Nanobody designs against a Bacillota toxin

The target was a toxin from Bacillota, possibly a single domain of it: MPTTEEIEKYLELVRLFIVEDKVDFIKGSDEKYTLGKLGISITDAFEMVKDLDVKNYYRGPSPDHRYPSQQVWEFGIPEIFEDEIPPHRDLYVKLTFRNTRGDLLMMSFHKARDLITYPYK

The starting nanobody, numbered sequentially along its chain: QVQLVESGGGLVQPGGSLRLSCAASRSLFSSIVAGWYRQAPGKERESVASHLTDDILLYADSVKGRFTISRDNAKNTVYLQMNSLKPEDTAVYYCTTWDLKRSKWSWGQGTQVTVSS

Structure prediction before any mutation:
Amino acid sequence: MPTTEEIEKYLELVRLFIVEDKVDFIKGSDEKYTLGKLGISITDAFEMVKDLDVKNYYRGPSPDHRYPSQQVWEFGIPEIFEDEIPPHRDLYVKLTFRNTRGDLLMMSFHKARDLITYPYK
Amino acid sequence: QVQLVESGGGLVQPGGSLRLSCAASRSLFSSIVAGWYRQAPGKERESVASHLTDDILLYADSVKGRFTISRDNAKNTVYLQMNSLKPEDTAVYYCTTWDLKRSKWSWGQGTQVTVSS
Repeated sequence: MPTTEEIEKYLELVRLFIVEDKVDFIKGSDEKYTLGKLGISITDAFEMVKDLDVKNYYRGPSPDHRYPSQQVWEFGIPEIFEDEIPPHRDLYVKLTFRNTRGDLLMMSFHKARDLITYPYK
Repeated sequence: QVQLVESGGGLVQPGGSLRLSCAASRSLFSSIVAGWYRQAPGKERESVASHLTDDILLYADSVKGRFTISRDNAKNTVYLQMNSLKPEDTAVYYCTTWDLKRSKWSWGQGTQVTVSS
């Protein structure tokens, strides 16, 4: 498990790429639904990611379940979906850096499907 | 795993110049970011300069106009040219890059820069 310093340095890099607009967003059905449900743009979603902190850390780096060659970092934002029941109230965010594109990819941005734990809350 | 080795630190008078070098162990010195951080005694480690993709160069406000980051891909080396050095630039300078395979930062061991009359 990474230290708080390692998470802070990861999030510094994430914020740099967002500020420099070196980002991409996976437009899956869950991600499109989430943007619509929250009434926000892709830009707004990245603004929420810029505000992530060590206390939002869930887990990673680890291989992605669907694309095991991708190393991902996972975060949660508590109580975003007030009309849901636990554990689905939290927003799940999954991030990876891609060498070939030179960018930060938001791979997941949707309501939690499983309980998100916050080791540094 | 990328191994990073810094060199070029030393003692210099105010107004002087130093050029730091960082050699990487692999031909792919990270394509998304390479950078320099510094840590002065009793202070947090801070970003100094970053070389992102597509020749995006970022500098801390305290060093803009005085420091220049550059990269020589043929030599797997990143440089920090430090001009008009001030006593407040005294720190251990660390080279860093993003290790994509491990999804982690890799750090050098650091090189001391001391600016003193």

All structures and changes in binding described here were predicted by computation, and none was measured.

The first candidate made V33->W in CDR1 and D54->Y in CDR2, and predicted binding was sharply reduced. In the parent, V33 lay against target L13 and D54 formed a salt bridge with target K22. The candidate could not be placed reliably on the target. Crowding by tryptophan, loss of the charge pair, or both could have been responsible.

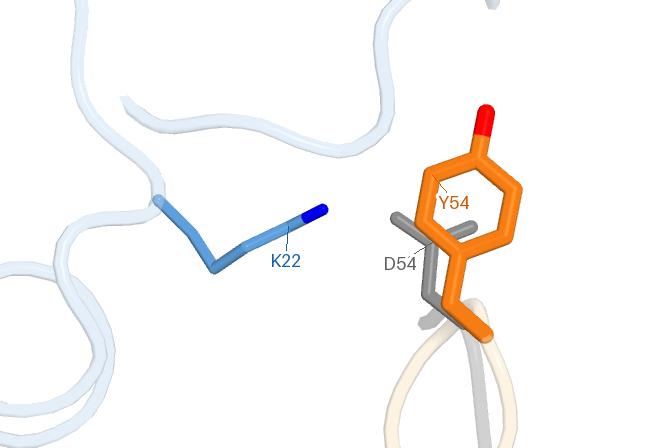
D54->Y near target K22, overlaid on the parent's pose, with the old side chain gray, the new one orange and target residues blue. Dashes in these pictures mark polar contacts in a single prediction; a bond that most other predictions lack is treated as absent in the text.

T53->S in CDR2 with W105->F in CDR3 underperformed badly in silico. T53 had touched target G102 and hydrogen-bonded to its backbone, while W105 had covered target K9 and L13 and bonded to the K9 backbone. No dependable pose emerged. Serine lacks threonine's methyl and phenylalanine lacks the indole NH, so either edit may have mattered.

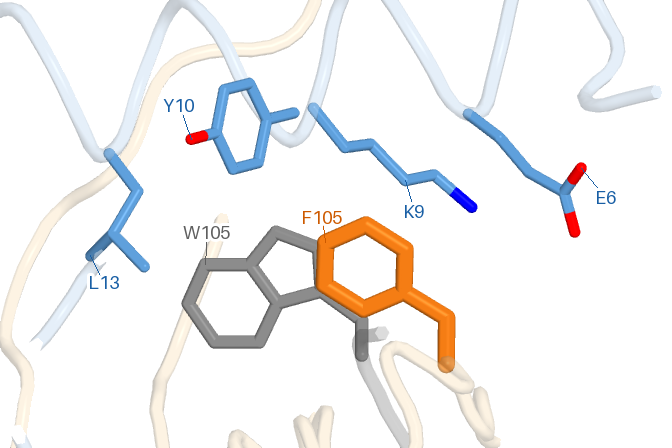
W105->F beside target E6, K9, Y10 and L13.

With L58->D in CDR2 and L100->G in CDR3, the modelled interface deteriorated severely. L58 had rested on target L16 and E20, and L100 on target F97 and N99. The binding mode became uncertain, plausibly because aspartate brought like charge toward E20 and glycine left F97 less covered.

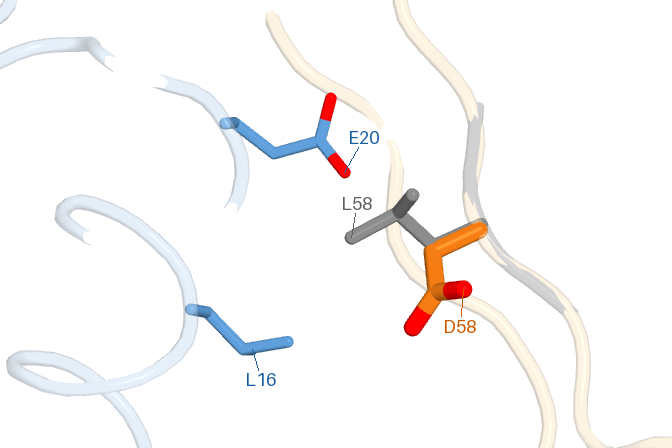
L58->D near target L16 and E20, overlaid on the parent's pose.

S31->N in CDR1 with L100->I greatly improved predicted binding. S31 had only grazed target N99, whereas N31 packed against it and formed hydrogen bonds involving both residues' backbones. I100 kept the leucine's contacts with target F97 and N99. Binder I32 also reached N99 and T53 reached target F17 and K22, though L58 left target E20. The new bonds suggest a role for N31, but neither edit was tested alone. This candidate became the parent.

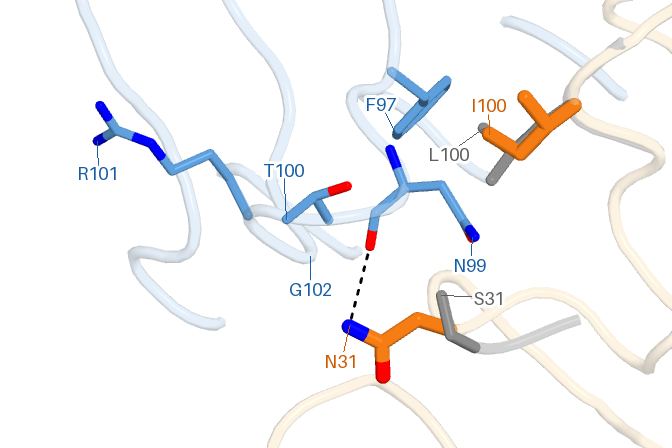
S31->N and L100->I beside target F97, N99 and G102.

D54->P with K101->L in CDR3 was computed to be highly unfavorable. Binder K101 had hardly met target Q71, while D54 had both packed and paired with target K22. No reliable complex was obtained. Proline removes that charge and restricts the backbone, making it the likelier cause.

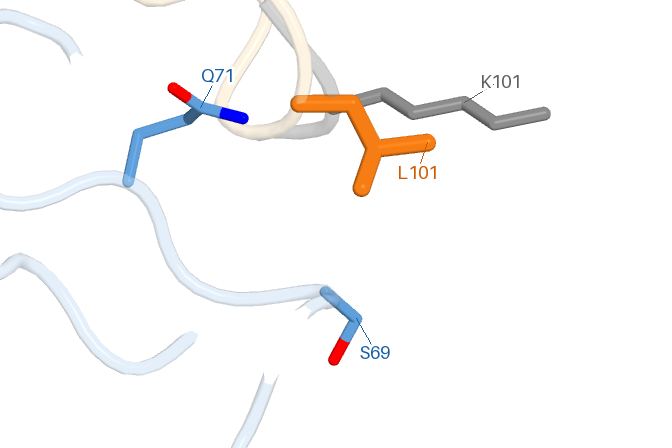
K101->L near target S69 and Q71.

The CDR3 pair W98->R and K101->R reduced predicted binding drastically. W98 had sat against target Y10, L13 and F97, and the candidate found no settled pose. A charged arginine probably suited that nonpolar patch poorly, whereas the other edit preserved charge at a marginal contact.

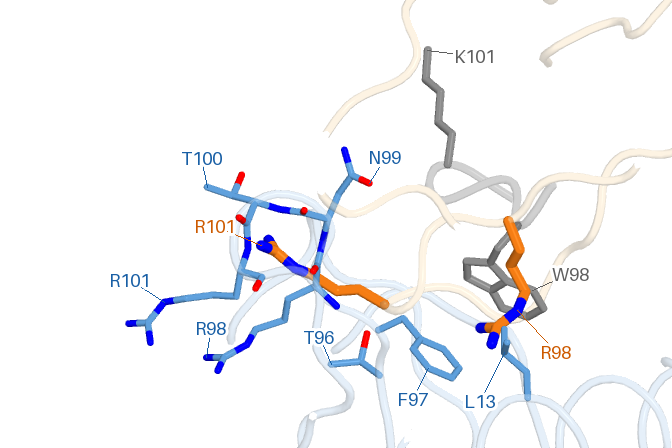
W98->R and K101->R near target L13, F97 and N99, overlaid on the parent's pose.

D55->G in CDR2 with K104->R in CDR3 outperformed the parent in silico. Position 55 made no lasting target contact before or after. R104 retained the lysine's packing on target P61 and added a salt bridge to target E6, while framework Y37 gained contact with target K9. Arginine's broad charged group may have reached E6 more readily, although glycine could have helped indirectly. Both edits were carried into the new parent.

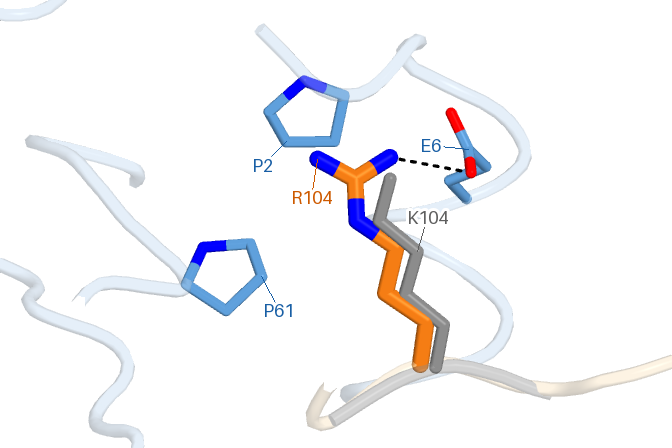
K104->R beside target P2, E6 and P61.

Predicted binding fell steeply with S30->N in CDR1 and D54->S. Position 30 went from brushing target N99 to hydrogen-bonding with it through the binder's backbone, and L58 regained target E20. However, S54 scarcely reached target K22 and had no salt bridge, N31 lost its packing on N99 and its bond to that residue's backbone, and T53 left target F17. The losses apparently outweighed the gains.

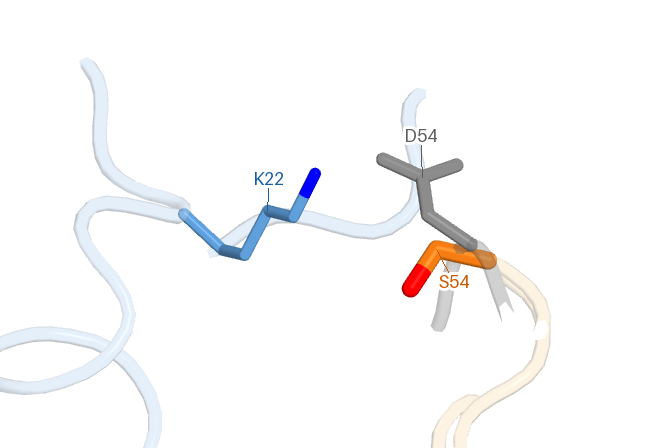
D54->S near target K22.

I56->K in CDR2 with W105->F was computed to be strongly unfavorable. I56 had lain against target E20 and K22, and W105 against the target helix at K9 and L13. The candidate's placement was unresolved. Lysine might have paired with E20, but it also risked repulsion from K22, and the indole's hydrogen bond was no longer possible.

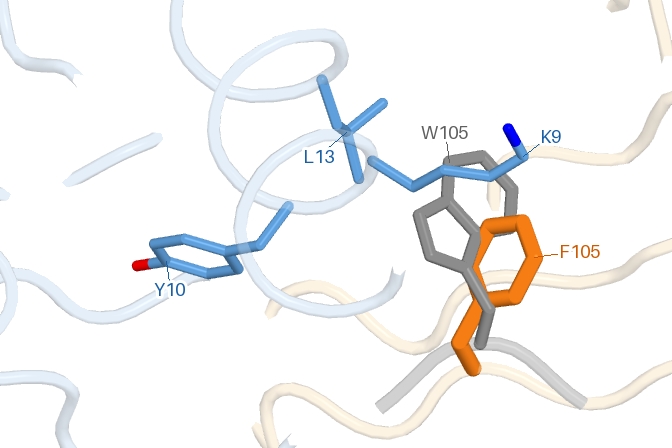
W105->F near target K9, Y10 and L13, overlaid on the parent's pose.

R102->T in CDR3 with W105->F made the modelled interface deteriorate markedly. Binder R102 had only skimmed target P61 and Q71, so W105 had more direct contact to lose. With no trustworthy pose, the two effects could not be separated.

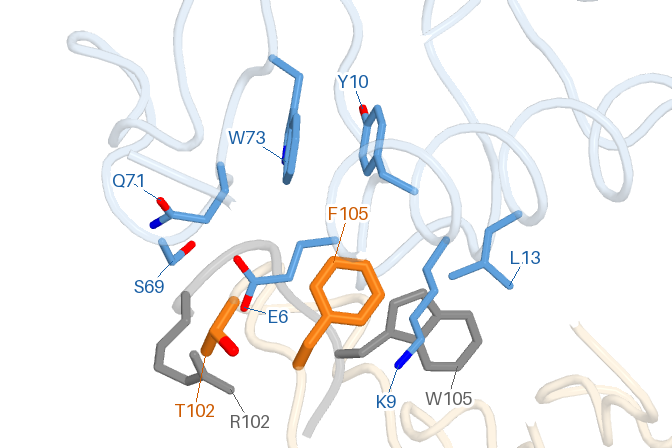
R102->T and W105->F near target K9, L13, Q71 and W73.

S30->N with W98->F underperformed in silico. F98 still met target Y10, L13 and F97, and N30 again bonded to target N99. Binder I32 gained a hydrogen bond to N99, framework R45 gained one to target K9, and L52 reached target K22. Yet N31 lost the same contacts as in the earlier S30->N candidate, and I32 left target G102. A CDR1 rearrangement or the smaller ring could explain the decline.

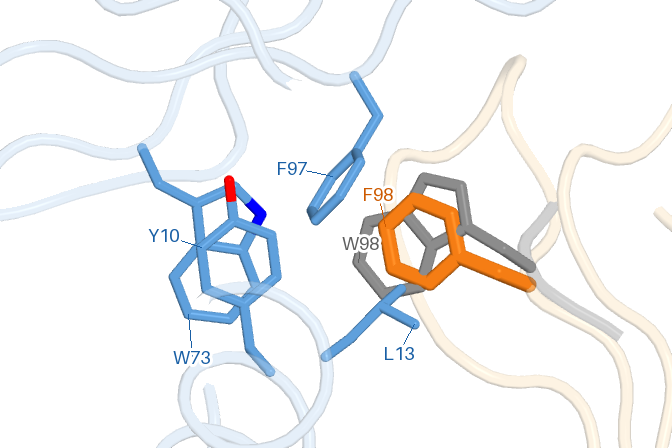
W98->F beside target Y10, L13, W73 and F97.

For V33->Y with W105->F, predicted binding was reduced. Y33 stayed on target L13. F105 kept target K9 and L13 and added Y10, but lacked the hydrogen bond to the K9 backbone. L58 regained target E20, while N31 lost its hold on target N99. Phenylalanine could therefore occupy this site, and the lost hydrogen bonds may have accounted for the cost.

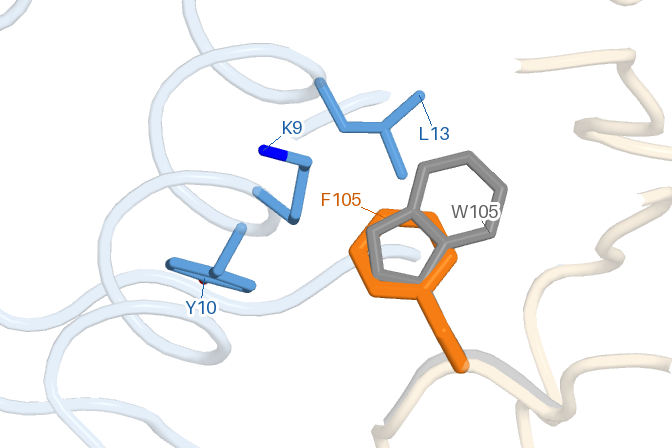
W105->F beside target K9, Y10 and L13.

Combining V33->Y with L52->Y in CDR2 was computed to be very unfavorable. Y33 again touched target L13, but position 52 moved from target F17 to L16 and E20. Binder I56 lost target K22, and L58 lost target L16. The larger ring at 52 seems to have displaced its neighbors instead of filling the leucine's place.

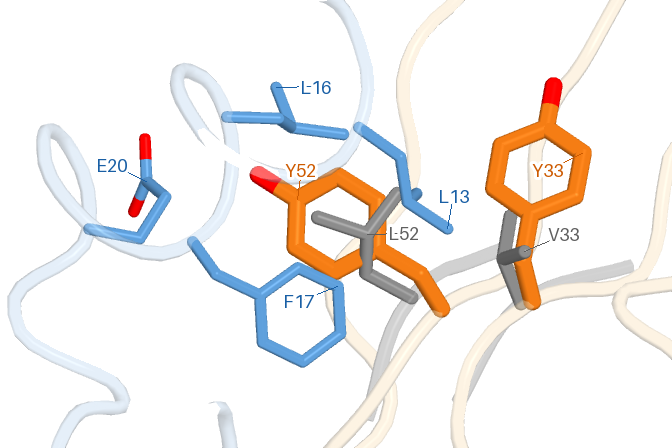
V33->Y and L52->Y beside target L13, L16, F17 and E20.

I32->L in CDR1 with L58->P greatly reduced predicted binding. I32 had nestled among target F17, F97, N99 and G102, and L58 had covered target L16. No convincing pose remained. Leucine's different branching may have fitted poorly, or proline may have distorted the binder's strand.

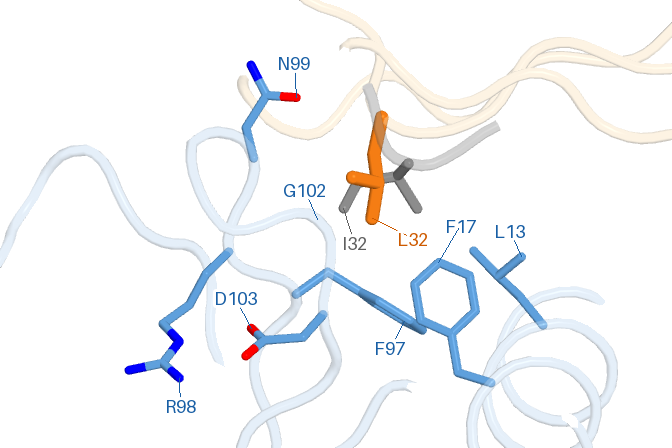
I32->L near target F17, F97, N99 and G102.

The modelled interface deteriorated heavily with S103->G and W105->L, both in CDR3. S103 had touched target P61 and Q71 and hydrogen-bonded to target W73, and W105 had bonded to the target K9 backbone. The candidate had no well-defined pose. Both edits removed a hydrogen-bonding side chain, and glycine may also have loosened the loop.

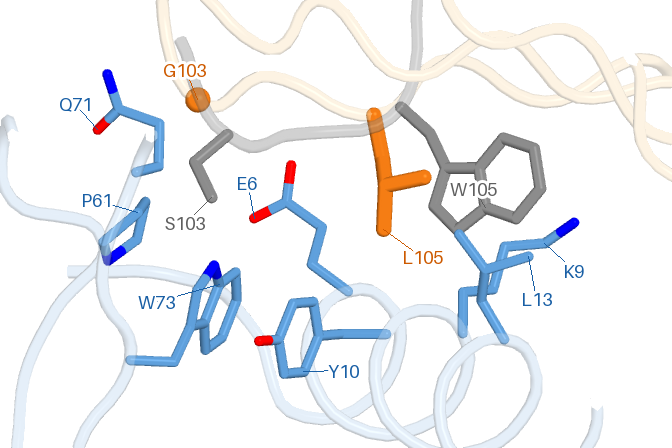
S103->G and W105->L near target K9, L13, P61, Q71 and W73.

I32->P with T53->S lowered predicted binding. P32 kept only target F17 from the isoleucine's contacts. S53 lost target F17, K22 and the bond to the G102 backbone, remaining just within reach of G102. N31 also let go of target N99. New contacts from L52 to target K22 and W98 to target W73 apparently did not compensate.

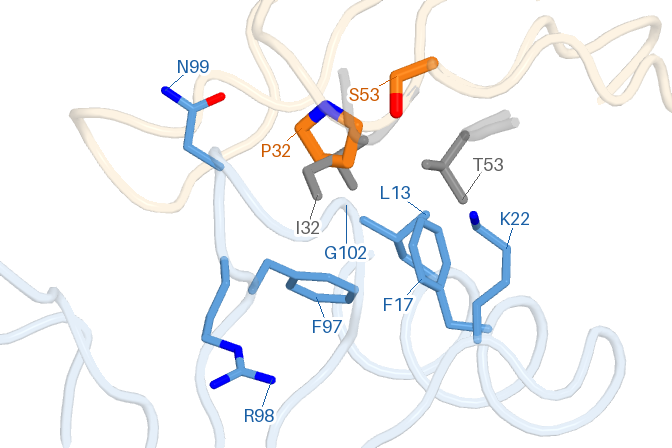
I32->P and T53->S beside target F17, K22, F97, N99 and G102.

I32->E with D54->N underperformed by a wide margin in silico, leaving no credible pose. Glutamate put a charge where isoleucine had met target F17 and F97, and neutral asparagine could not preserve the salt bridge to target K22. Either could have been costly.

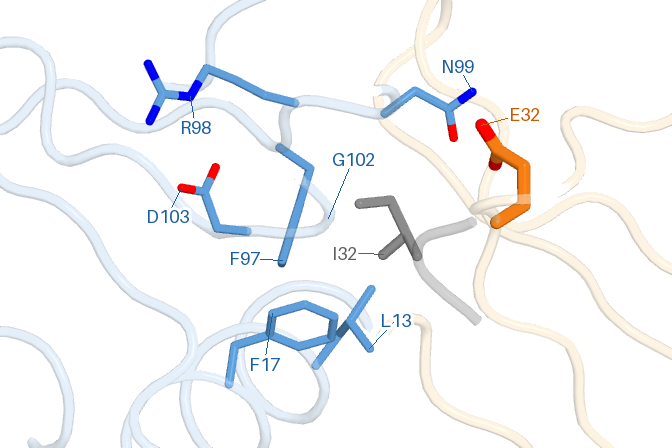
I32->E near target F17, F97, N99 and G102, overlaid on the parent's pose.

Predicted binding dropped sharply for I32->M with I56->Y. The isoleucines had packed at target F17 and F97, and at target E20 and K22, respectively, and the candidate could not be positioned with confidence. Flexible methionine and bulky tyrosine both offer nonpolar surface, so shape may have been the problem.

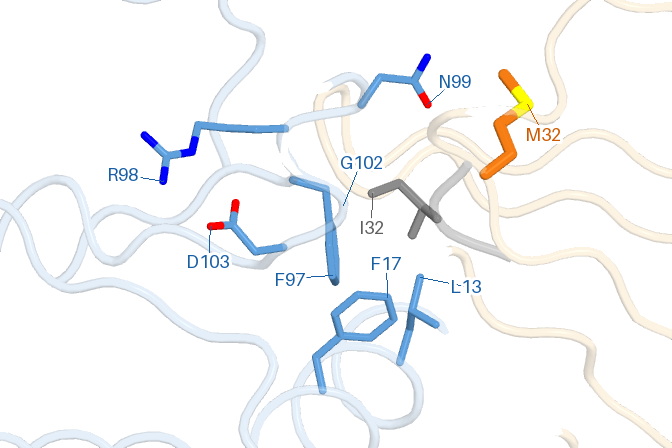
I32->M near target F17, F97, N99 and G102, overlaid on the parent's pose.

T53->G with D54->T was computed to be deeply unfavorable. Together these residues had held target F17, K22 and G102, and no reliable pose survived. The edits removed the side chain at 53 and the charge at 54, probably weakening CDR2's grip.

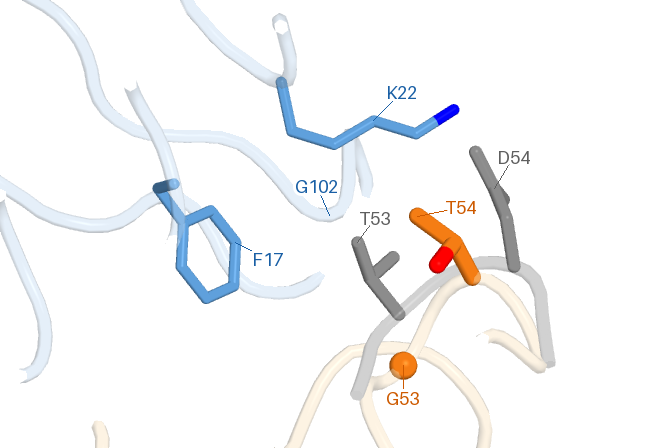
T53->G and D54->T near target F17, K22 and G102, overlaid on the parent's pose.

The best design carried S31->N, D55->G, L100->I and K104->R. It far outperformed the start in silico, with a confidently modelled interface: QVQLVESGGGLVQPGGSLRLSCAASRSLFSNIVAGWYRQAPGKERESVASHLTDGILLYADSVKGRFTISRDNAKNTVYLQMNSLKPEDTAVYYCTTWDIKRSRWSWGQGTQVTVSS

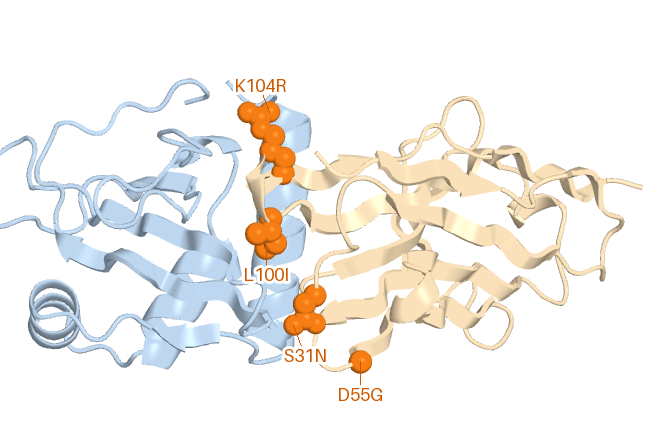
The final complex, with the target pale blue, the binder pale orange and side chains differing from the start shown as orange spheres.

The predictions favor a binder that covers the target's nonpolar L13, L16, F17 and F97 with well-fitted side chains: W98 as the large aromatic, and aliphatic I32, V33, L52, L58 and I100 around it, with I56 against target E20 and K22. They also favor specific polar partners. These are N31 for target N99, T53 for the target G102 backbone, S103 for target W73, W105 for the target K9 backbone and Y37 for target E12, along with acidic D54 for target K22 and basic R104 for target E6.

Candidates fared worse in the models when they put charge on the nonpolar patch, added aromatic bulk at binder positions 33, 52 or 56, placed proline or glycine at contact positions, or replaced I32, T53, D54 or W105, even conservatively. Because edits always came in pairs, these cautions rest on patterns and not on isolated effects. The predictions favor keeping that core intact and adding polar contacts from lightly engaged positions at its edge, provided the neighbors keep theirs.